Binder design against a Leptospira carrier domain-containing protein

The target was a carrier domain-containing protein from Leptospira, or possibly one domain of it.

Target sequence: MEDKVKQIMAKVFAVDISQITEAIAPGKLKAWDSIRHMKMILALEEEFGIEFEPEEIGQMLNLKLVLNILSEKV

Starting minibinder sequence: MSPEEIERALEVLLAKATALKEGARELVERGAGGSEEAREAMRRLKVQADNFHHLVSEVLRQDDPDKEAHVKKAERLEPKIAALLKRLSQ

The two are predicted to dock like this:
Amino acid sequence: MEDKVKQIMAKVFAVDISQITEAIAPGKLKAWDSIRHMKMILALEEEFGIEFEPEEIGQMLNLKLVLNILSEKV
Amino acid sequence: MSPEEIERALEVLLAKATALKEGARELVERGAGGSEEAREAMRRLKVQADNFHHLVSEVLRQDDPDKEAHVKKAERLEPKIAALLKRLSQ
């Protein structure tokens, strides 16, 4: 799961997968803006066959939170 | 969706997002005196409403090939936030 999530995030943010670390966040990785945040959400929904709730979307603000929220839904 | 349908959908969504943002703000202000659990739920709703308004505003400002997909996702999010506002307002 984690490797696929990192691949998706790297593709959406147009960065090398090595940059997808526990340290990235909106405001720390410049590519992580509001539009790419939503692109990430849609890509994850498609990959894992799920639908994120409004509160979850707002909480997916680093790699750990993305993984934790996703693991609760799959 | 045609470009005209996308534009109309965004206008509707912005009006709804603005109403949700204002309704959530008023709910948080009026919620003083309720239980701490209720007030926390109202604050979480306010975060959702603020984020939704920001999303719609950003989609409206962008000329992005995925605009239709973002509009459709926003249309699915809006009624969930509205239902929560209605529930917490009772």
């Amino acid at each position: 799961m984690e490797d696929k999530v990192k691949q998706i995030m790297a593709k959406v943010f147009a960065v090398d997968i090595s940059q997808i670390t526990e340290a990235i966040a909106p405001g720390k990785l410049k590519a992580w803006d509001s539009i790419r945040h939503m692109k990430m959400i849609l890509a994850l929904e498609e990959e894992f066959g799920i639908e994120f709730e409004p509160e979850e979307i707002g909480q997916m603000l680093n790699l750990k939170l993305v993984l934790n929220i996703l693991s609760e839904k799959v | 969706m045609s470009p005209e349908e996308i534009e109309r959908a965004l206008e509707v969504l912005l009006a709804k997002a603005t109403a949700l943002k204002e309704g959530a703000r008023e709910l948080v202000e009026r919620g003083a005196g309720g239980s701490e659990e209720a007030r926390e739920a109202m604050r979480r709703l306010k975060v959702q409403a603020d984020n939704f308004h920001h999303l719609v505003s950003e989609v409206l400002r962008q000329d992005d090939p995925d605009k239709e997909a973002h509009v459709k996702k926003a249309e699915r999010l809006e009624p969930k936030i509205a239902a929560l506002l209605k529930r917490l307002s009772q």

All structures and binding outcomes described here were computed, and none was measured in an experiment.

The first variant made the swap V59I in the binder's second helix, where Val59 only grazed the target's Ile35. Computed binding stayed about level, and the starting design remained the parent sequence. Ile59 reached Ile35 no better than valine had, so the extra carbon apparently added little.

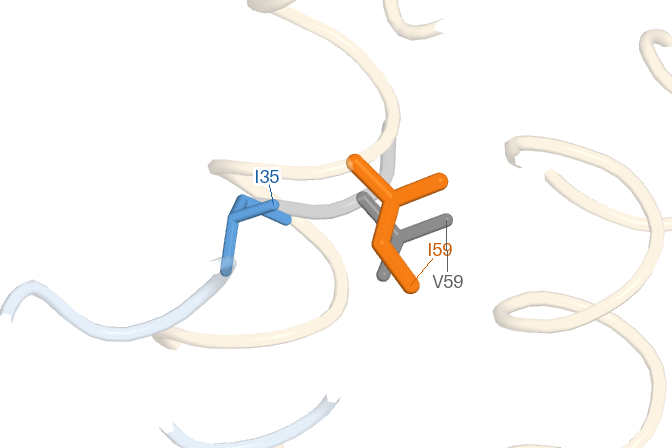
V59I beside the target's Ile35, with the old side chain in gray, the new one in orange and target residues in blue. Here and below, any dashes link polar atoms that lie close in one sampled model; the text follows the consensus of the predictions, so the two can differ.

L55Y, also in the second helix, replaced a leucine that rested against the target's Met38. This variant was predicted to bind better and became the parent sequence. Tyr55 kept Met38 and also reached the target's Ile35, while the binder's Lys73 gained contact with Met38 and His70 loosened from the surface. The broad aromatic ring probably covered these neighboring hydrophobic side chains more fully than leucine could.

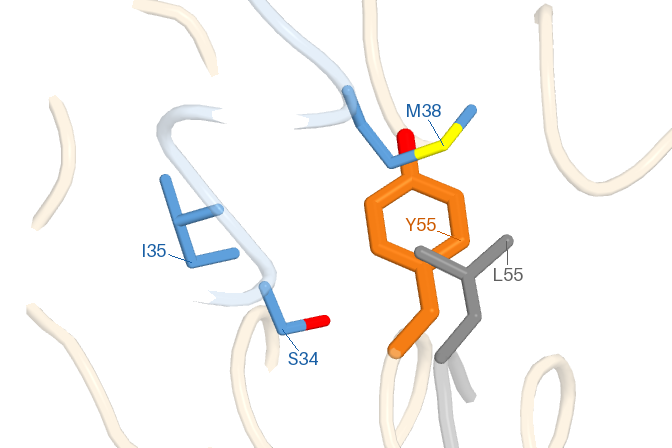
L55Y with the target's Ser34, Ile35 and Met38.

V59I/I81L changed Val59, which now sat firmly against the target's Ile35, and Ile81 in the third helix, which lay on the target's Pro54. Computed binding went down sharply. Ile59 only brushed Ile35, Leu81 still met Pro54, and the binder's Lys80 no longer packed against the target's Glu53. The looser fit at 59 may have mattered with Tyr55 present, but the two swaps could not be separated.

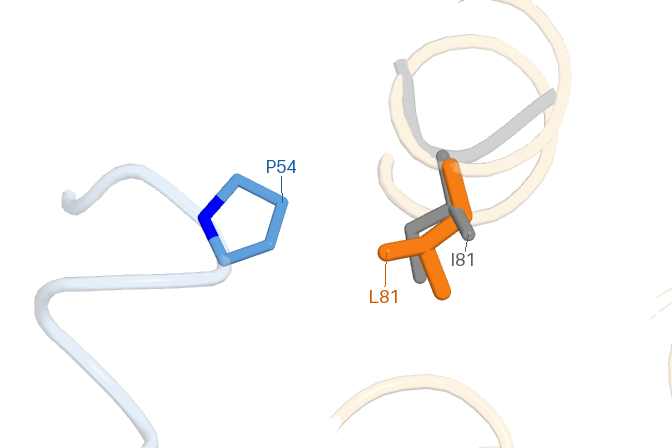
I81L with the target's Pro54.

V59W put a tryptophan in place of the valine lying against the target's Ile35. The variant was predicted to bind far worse. Trp59 found no steady contact with the target, and the binder's Tyr55 lost Ile35 as well. The large ring seemed to disturb the packing around Ile35 without finding a seat of its own.

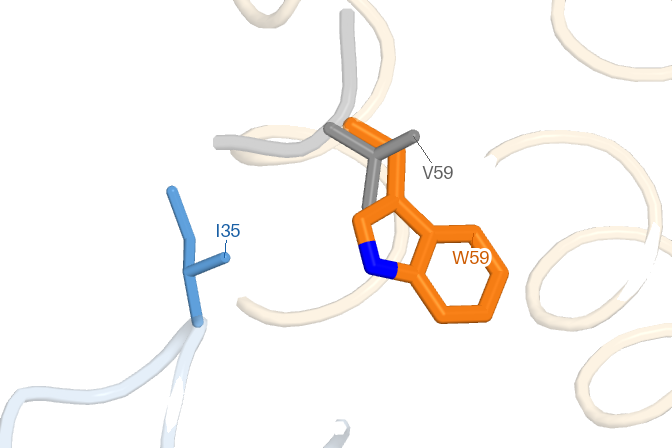
V59W with the target's Ile35.

Q48I/E58V exchanged two polar residues of the second helix for hydrophobic ones. Gln48 had lain against the target's Pro54 and Glu55, and Glu58 against its Ile35. Computed binding went down. Both new side chains kept the same partners, but the salt bridge from the binder's Arg44 to the target's Glu55 disappeared. Polar side chains may suit these borders of the interface better, although neither swap was tested alone.

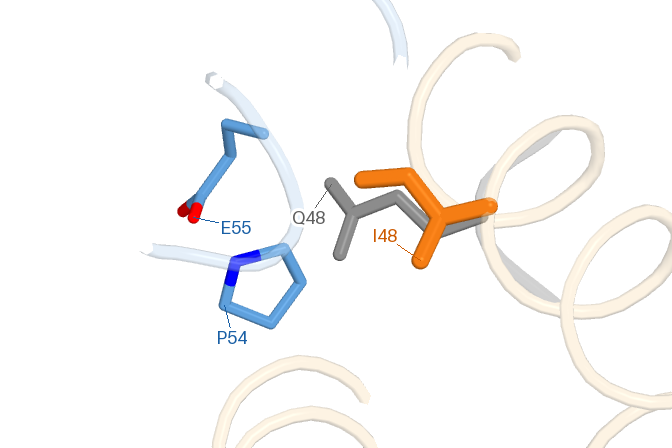
Q48I with the target's Pro54 and Glu55.

In the third helix, H70F replaced a histidine that lightly touched the target's Ile35, Met38, Lys39 and Leu42. The prediction was for worse binding. Phe70 settled on Met38, while the binder's Tyr55 lost Ile35 and its Lys73 lost Met38. The new ring may have gained its place at the expense of its neighbors.

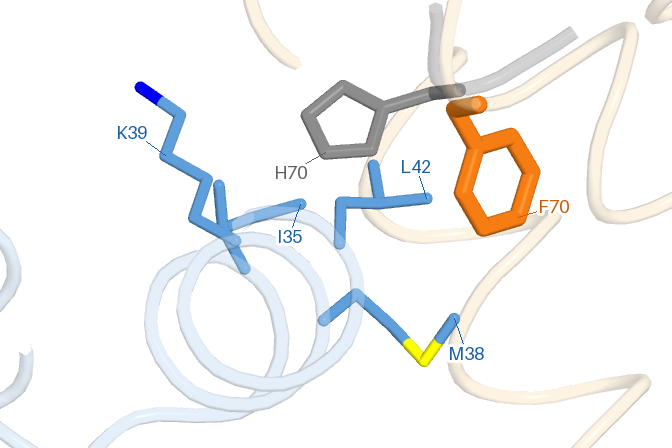
H70F with the target's Ile35, Met38, Lys39 and Leu42.

K73I/I81S altered two positions in the third helix. Lys73 had lain across the target's Met38 and Leu42 and formed a salt bridge with its Glu45, and Ile81 had rested on its Pro54. Computed binding went up, and this variant became the parent sequence, carrying both swaps along with L55Y.

Ile73 kept Met38 and Leu42, whereas Ser81 only skimmed Pro54. The binder's Arg76 took over the salt bridge to Glu45, packed against the target's Glu51 and hydrogen-bonded to the backbone of its Phe52, though the binder's Lys80 gave up its bridge to Glu51. Isoleucine plausibly suited the hydrophobic patch while leaving the nearby acid to arginine, but this variant alone could not apportion the credit.

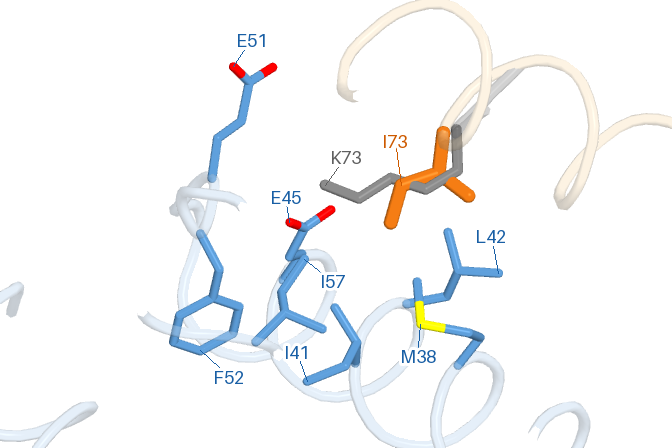
K73I with target residues including Met38, Leu42, Glu45, Glu51 and Phe52.

I73K returned lysine to the position where isoleucine covered the target's Met38 and Leu42, leaving Ser81 in place. The variant was predicted to bind worse. Lys73 touched the same residues and regained its bridge to the target's Glu45, but the binder's Arg76 lost its packing on Glu51 and its hydrogen bond to the Phe52 backbone. This isolated a benefit from Ile73, perhaps because a second positive side chain near Glu45 kept Arg76 from its best position.

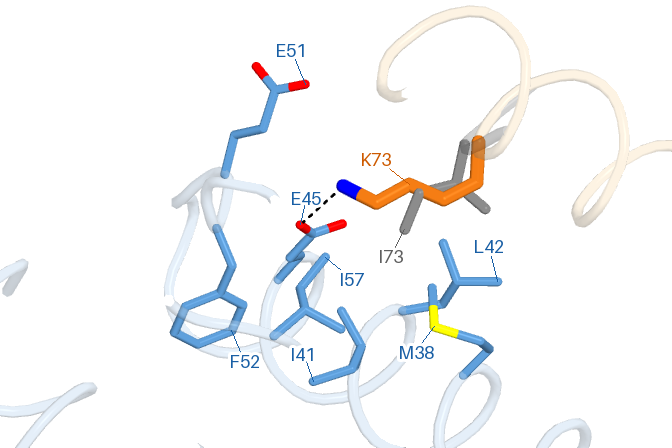
I73K with target residues including Met38, Leu42, Glu45, Glu51 and Phe52.

V59W was then tried on the new parent sequence, in which Val59 still lay against the target's Ile35. Computed binding dropped steeply. Trp59 made only glancing contact with Ile35, and the binder's Ile73 came away from the target's Met38 and Leu42. In these surroundings, the added bulk probably pushed the third helix out of position.

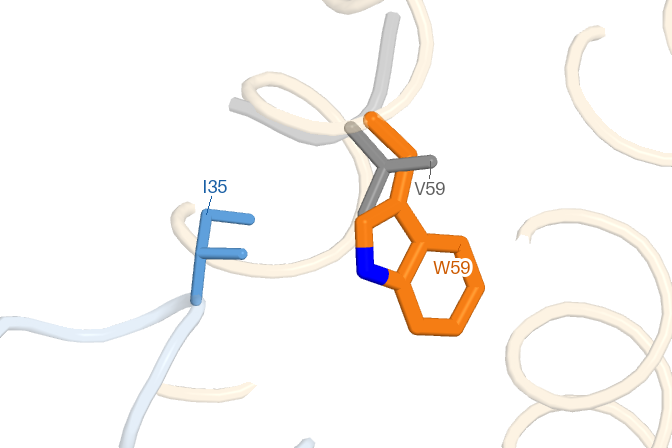
V59W with the target's Ile35.

H70F was also repeated, this time replacing a histidine in light contact with the target's Ile35, Lys39 and Leu42. Much worse binding was predicted. Phe70 again lay on the target's Met38. The binder's Tyr55 shifted from Ile35 to Ser34, its Glu58 left Ile35, and its Asp64 lost the salt bridge to Lys39. The binder's Gln62 and Asp64 picked up Ile35, but that apparently did not repay the disruption.

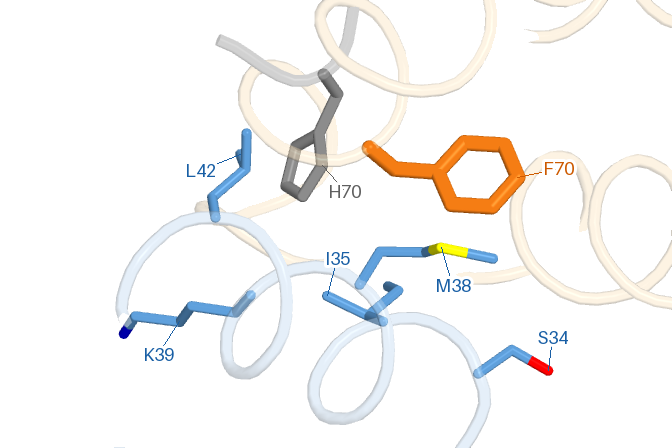
H70F with the target's Ser34, Ile35, Met38, Lys39 and Leu42.

V59T kept the branched shape of the valine against the target's Ile35 but exchanged a methyl group for a hydroxyl. Computed binding went down by a wide margin. Thr59 hardly reached Ile35, and no other contact changed. A polar group probably fitted poorly against this hydrophobic partner, though the contacts alone did not explain so large a drop.

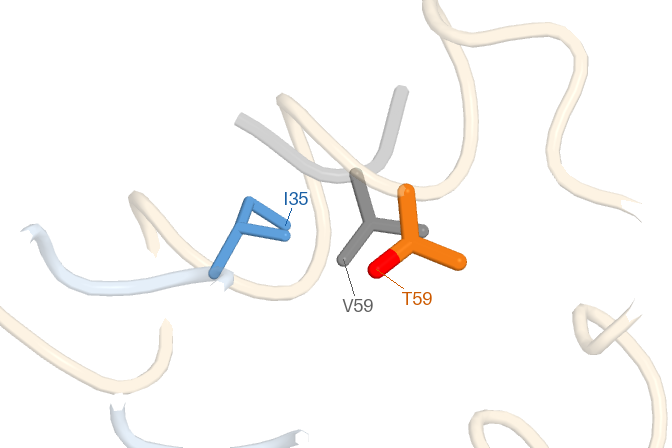
V59T with the target's Ile35.

A19G removed a methyl group in the first helix, where Ala19 had no steady contact with the target. Predicted binding was essentially unchanged, and the parent sequence was kept. Gly19 was likewise out of contact. Glycine tends to destabilize helices, but no such cost showed here.

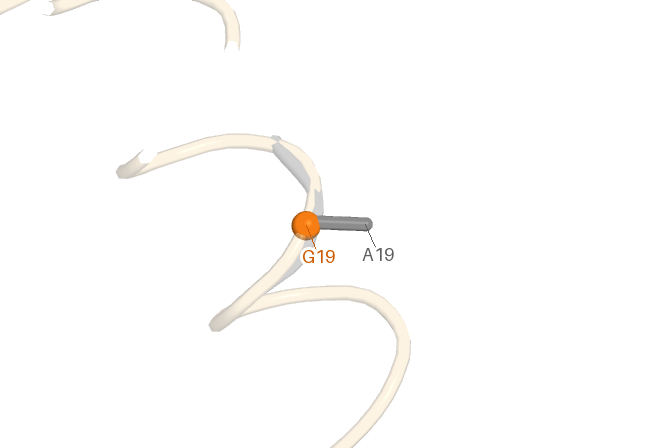
A19G, with no target residue close enough to be drawn.

Q62H/H70F changed Gln62, a loop residue that grazed the target's Ile35, together with His70, which lightly met its Ile35, Lys39 and Leu42. This variant was predicted to bind far worse. His62 had no steady partner, and Phe70 spread over the target's Met38, Lys39 and Leu42. Meanwhile the binder's Val59 lost Ile35 and its Gln48 lost Pro54. The result resembled H70F alone, suggesting that the ring again displaced useful packing.

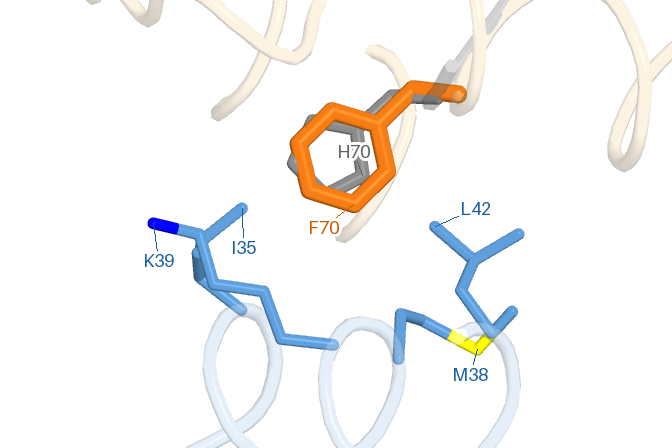
H70F with the target's Ile35, Met38, Lys39 and Leu42.

V59W/I73K replaced both the valine on the target's Ile35 and the isoleucine on its Met38 and Leu42. Computed binding fell a long way. Trp59 did pack this time, against the target's Ile35 and Lys39. Lys73 kept Leu42 and bridged to Glu45 but missed Met38, and the binder's Arg76 lost its Glu45 bridge, Glu51 packing and Phe52 hydrogen bond. Each swap had been unfavorable alone, and both may have contributed.

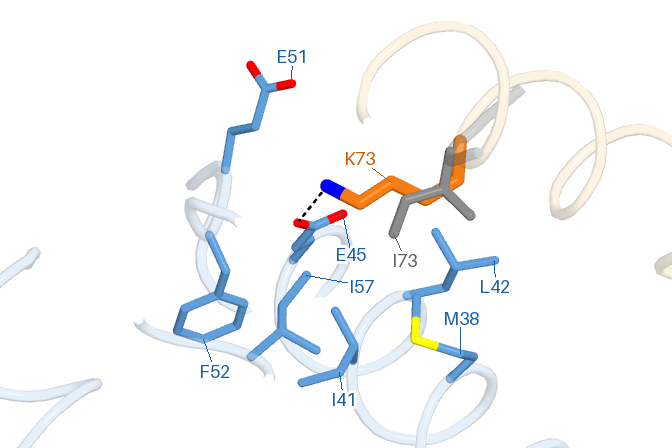
I73K with target residues including Met38, Leu42, Glu45, Glu51 and Phe52.

G34A added a methyl group to a binder loop, at a glycine with no steady target contact. Computed binding hardly moved, so the swap was not carried forward. Ala34 also stayed clear of the target, which probably explained the lack of effect.

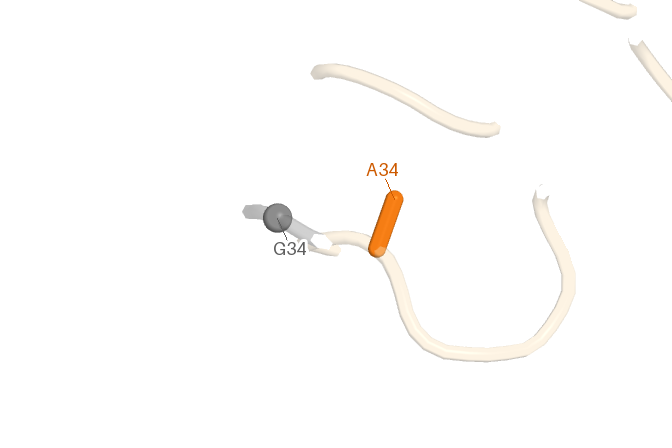
G34A, with no target residue near enough to be drawn.

V59W/H70F introduced two aromatic rings, in place of the valine on the target's Ile35 and the histidine skimming its Ile35, Lys39 and Leu42. The variant was predicted to bind about as well as the parent sequence, which was retained. Trp59 lay against the target's Ile35, Met38 and Lys39, and Phe70 against Met38. The binder's Tyr55 moved from Ile35 to Ser34, and its His54 hydrogen-bonded to Ser34.

Either swap alone had sharply lowered computed binding on this parent sequence, so their effects were not additive. Together the rings seemed to support an alternative packing, with tryptophan covering the surface that Tyr55 vacated.

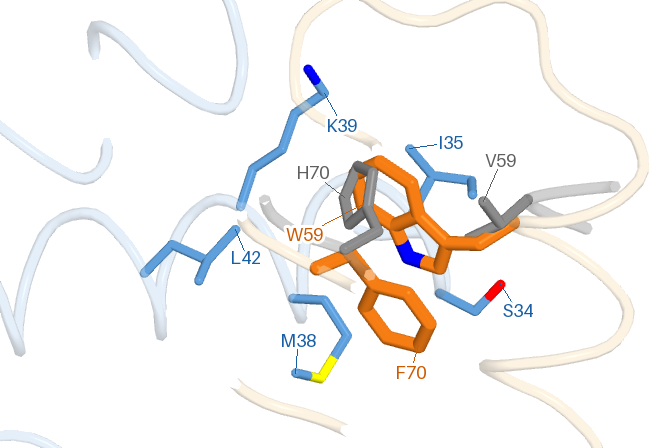
V59W/H70F with the target's Ser34, Ile35, Met38, Lys39 and Leu42.

Q62H on its own replaced the loop glutamine that just reached the target's Ile35. There was no clear change in computed binding, and the parent sequence stood. His62 made no steady contact, so the glutamine's light touch was probably dispensable. This also pointed to Phe70 as the main cause of the drop with Q62H/H70F.

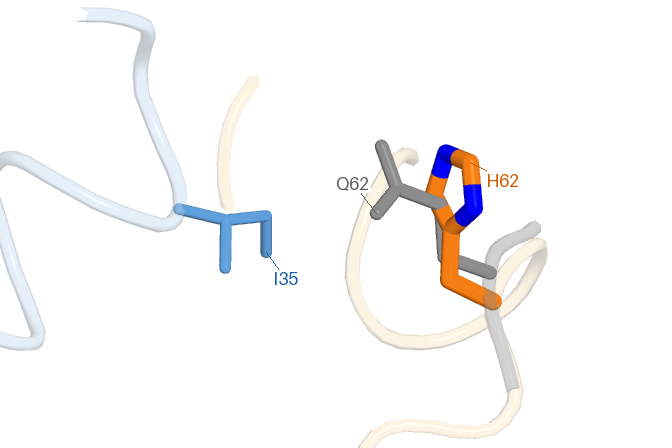
Q62H with the target's Ile35.

Q62H/I73K combined that swap, at the glutamine bordering the target's Ile35, with lysine in place of the isoleucine on its Met38 and Leu42. Computed binding went down markedly. His62 stayed off the target, and Lys73 kept both hydrophobic partners and bridged to Glu45. The binder's Arg76 again lost its Glu45 bridge, Glu51 packing and Phe52 hydrogen bond. Lysine was the likelier cause, although the drop exceeded that from I73K alone, so His62 may have added to it.

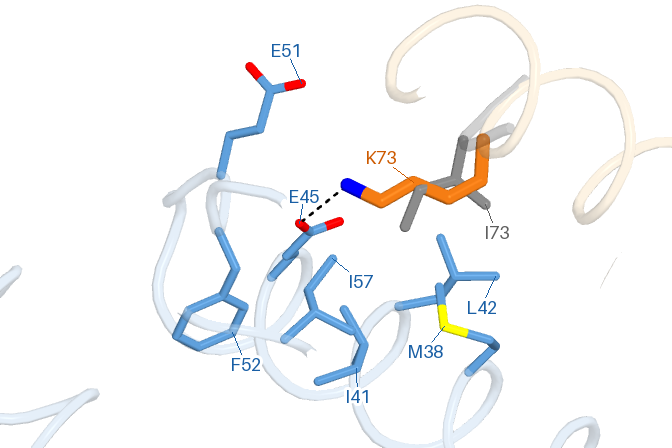
I73K with target residues including Met38, Leu42, Glu45, Glu51 and Phe52.

The best design overall was L55Y/K73I/I81S. It was predicted to bind far better than the starting design, and its interface was modelled with confidence.

Final sequence: MSPEEIERALEVLLAKATALKEGARELVERGAGGSEEAREAMRRLKVQADNFHHYVSEVLRQDDPDKEAHVKIAERLEPKSAALLKRLSQ

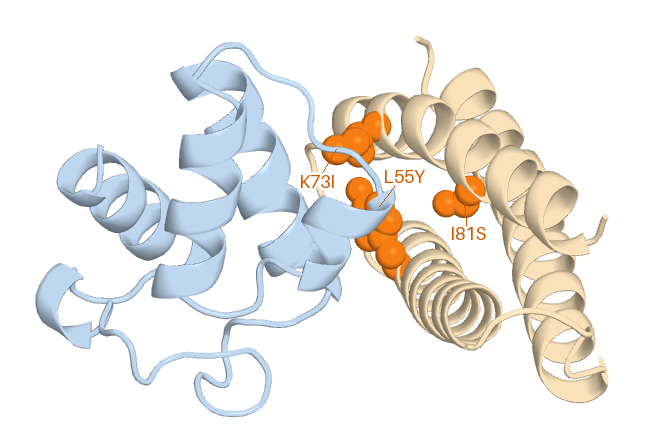
The whole final complex, with the target in pale blue, the binder in pale orange and the side chains that differ from the start as orange spheres.

The predictions favored close hydrophobic cover of the target's Ile35, Met38 and Leu42. On the binder, that meant an aromatic tyrosine at 55, a small nonpolar valine at 59 and an uncharged isoleucine at 73, with Glu58 also leaning on Ile35. Further along, the binder's Leu77 covered the target's Pro54 and Ile57, and Gln48 and Lys80 also met Pro54. A large side chain at 81 appeared unnecessary, though serine's own contribution was never isolated.

Around this core, the favored design matched the target's charges. The binder's Asp64 and Asp66 paired with Lys39, its Lys80 with Glu53, and its Arg76 with Glu45 and Glu51 while hydrogen-bonding to the Phe52 backbone. These binder positions were never varied, so their importance was inferred from contacts. The predictions disfavored lysine at 73 despite its salt bridge, threonine at 59, and hydrophobic swaps at 48 and 58 made together. They also disfavored tryptophan at 59 or phenylalanine at 70 without the other, and even as a pair those rings only matched the smaller Val59 and His70.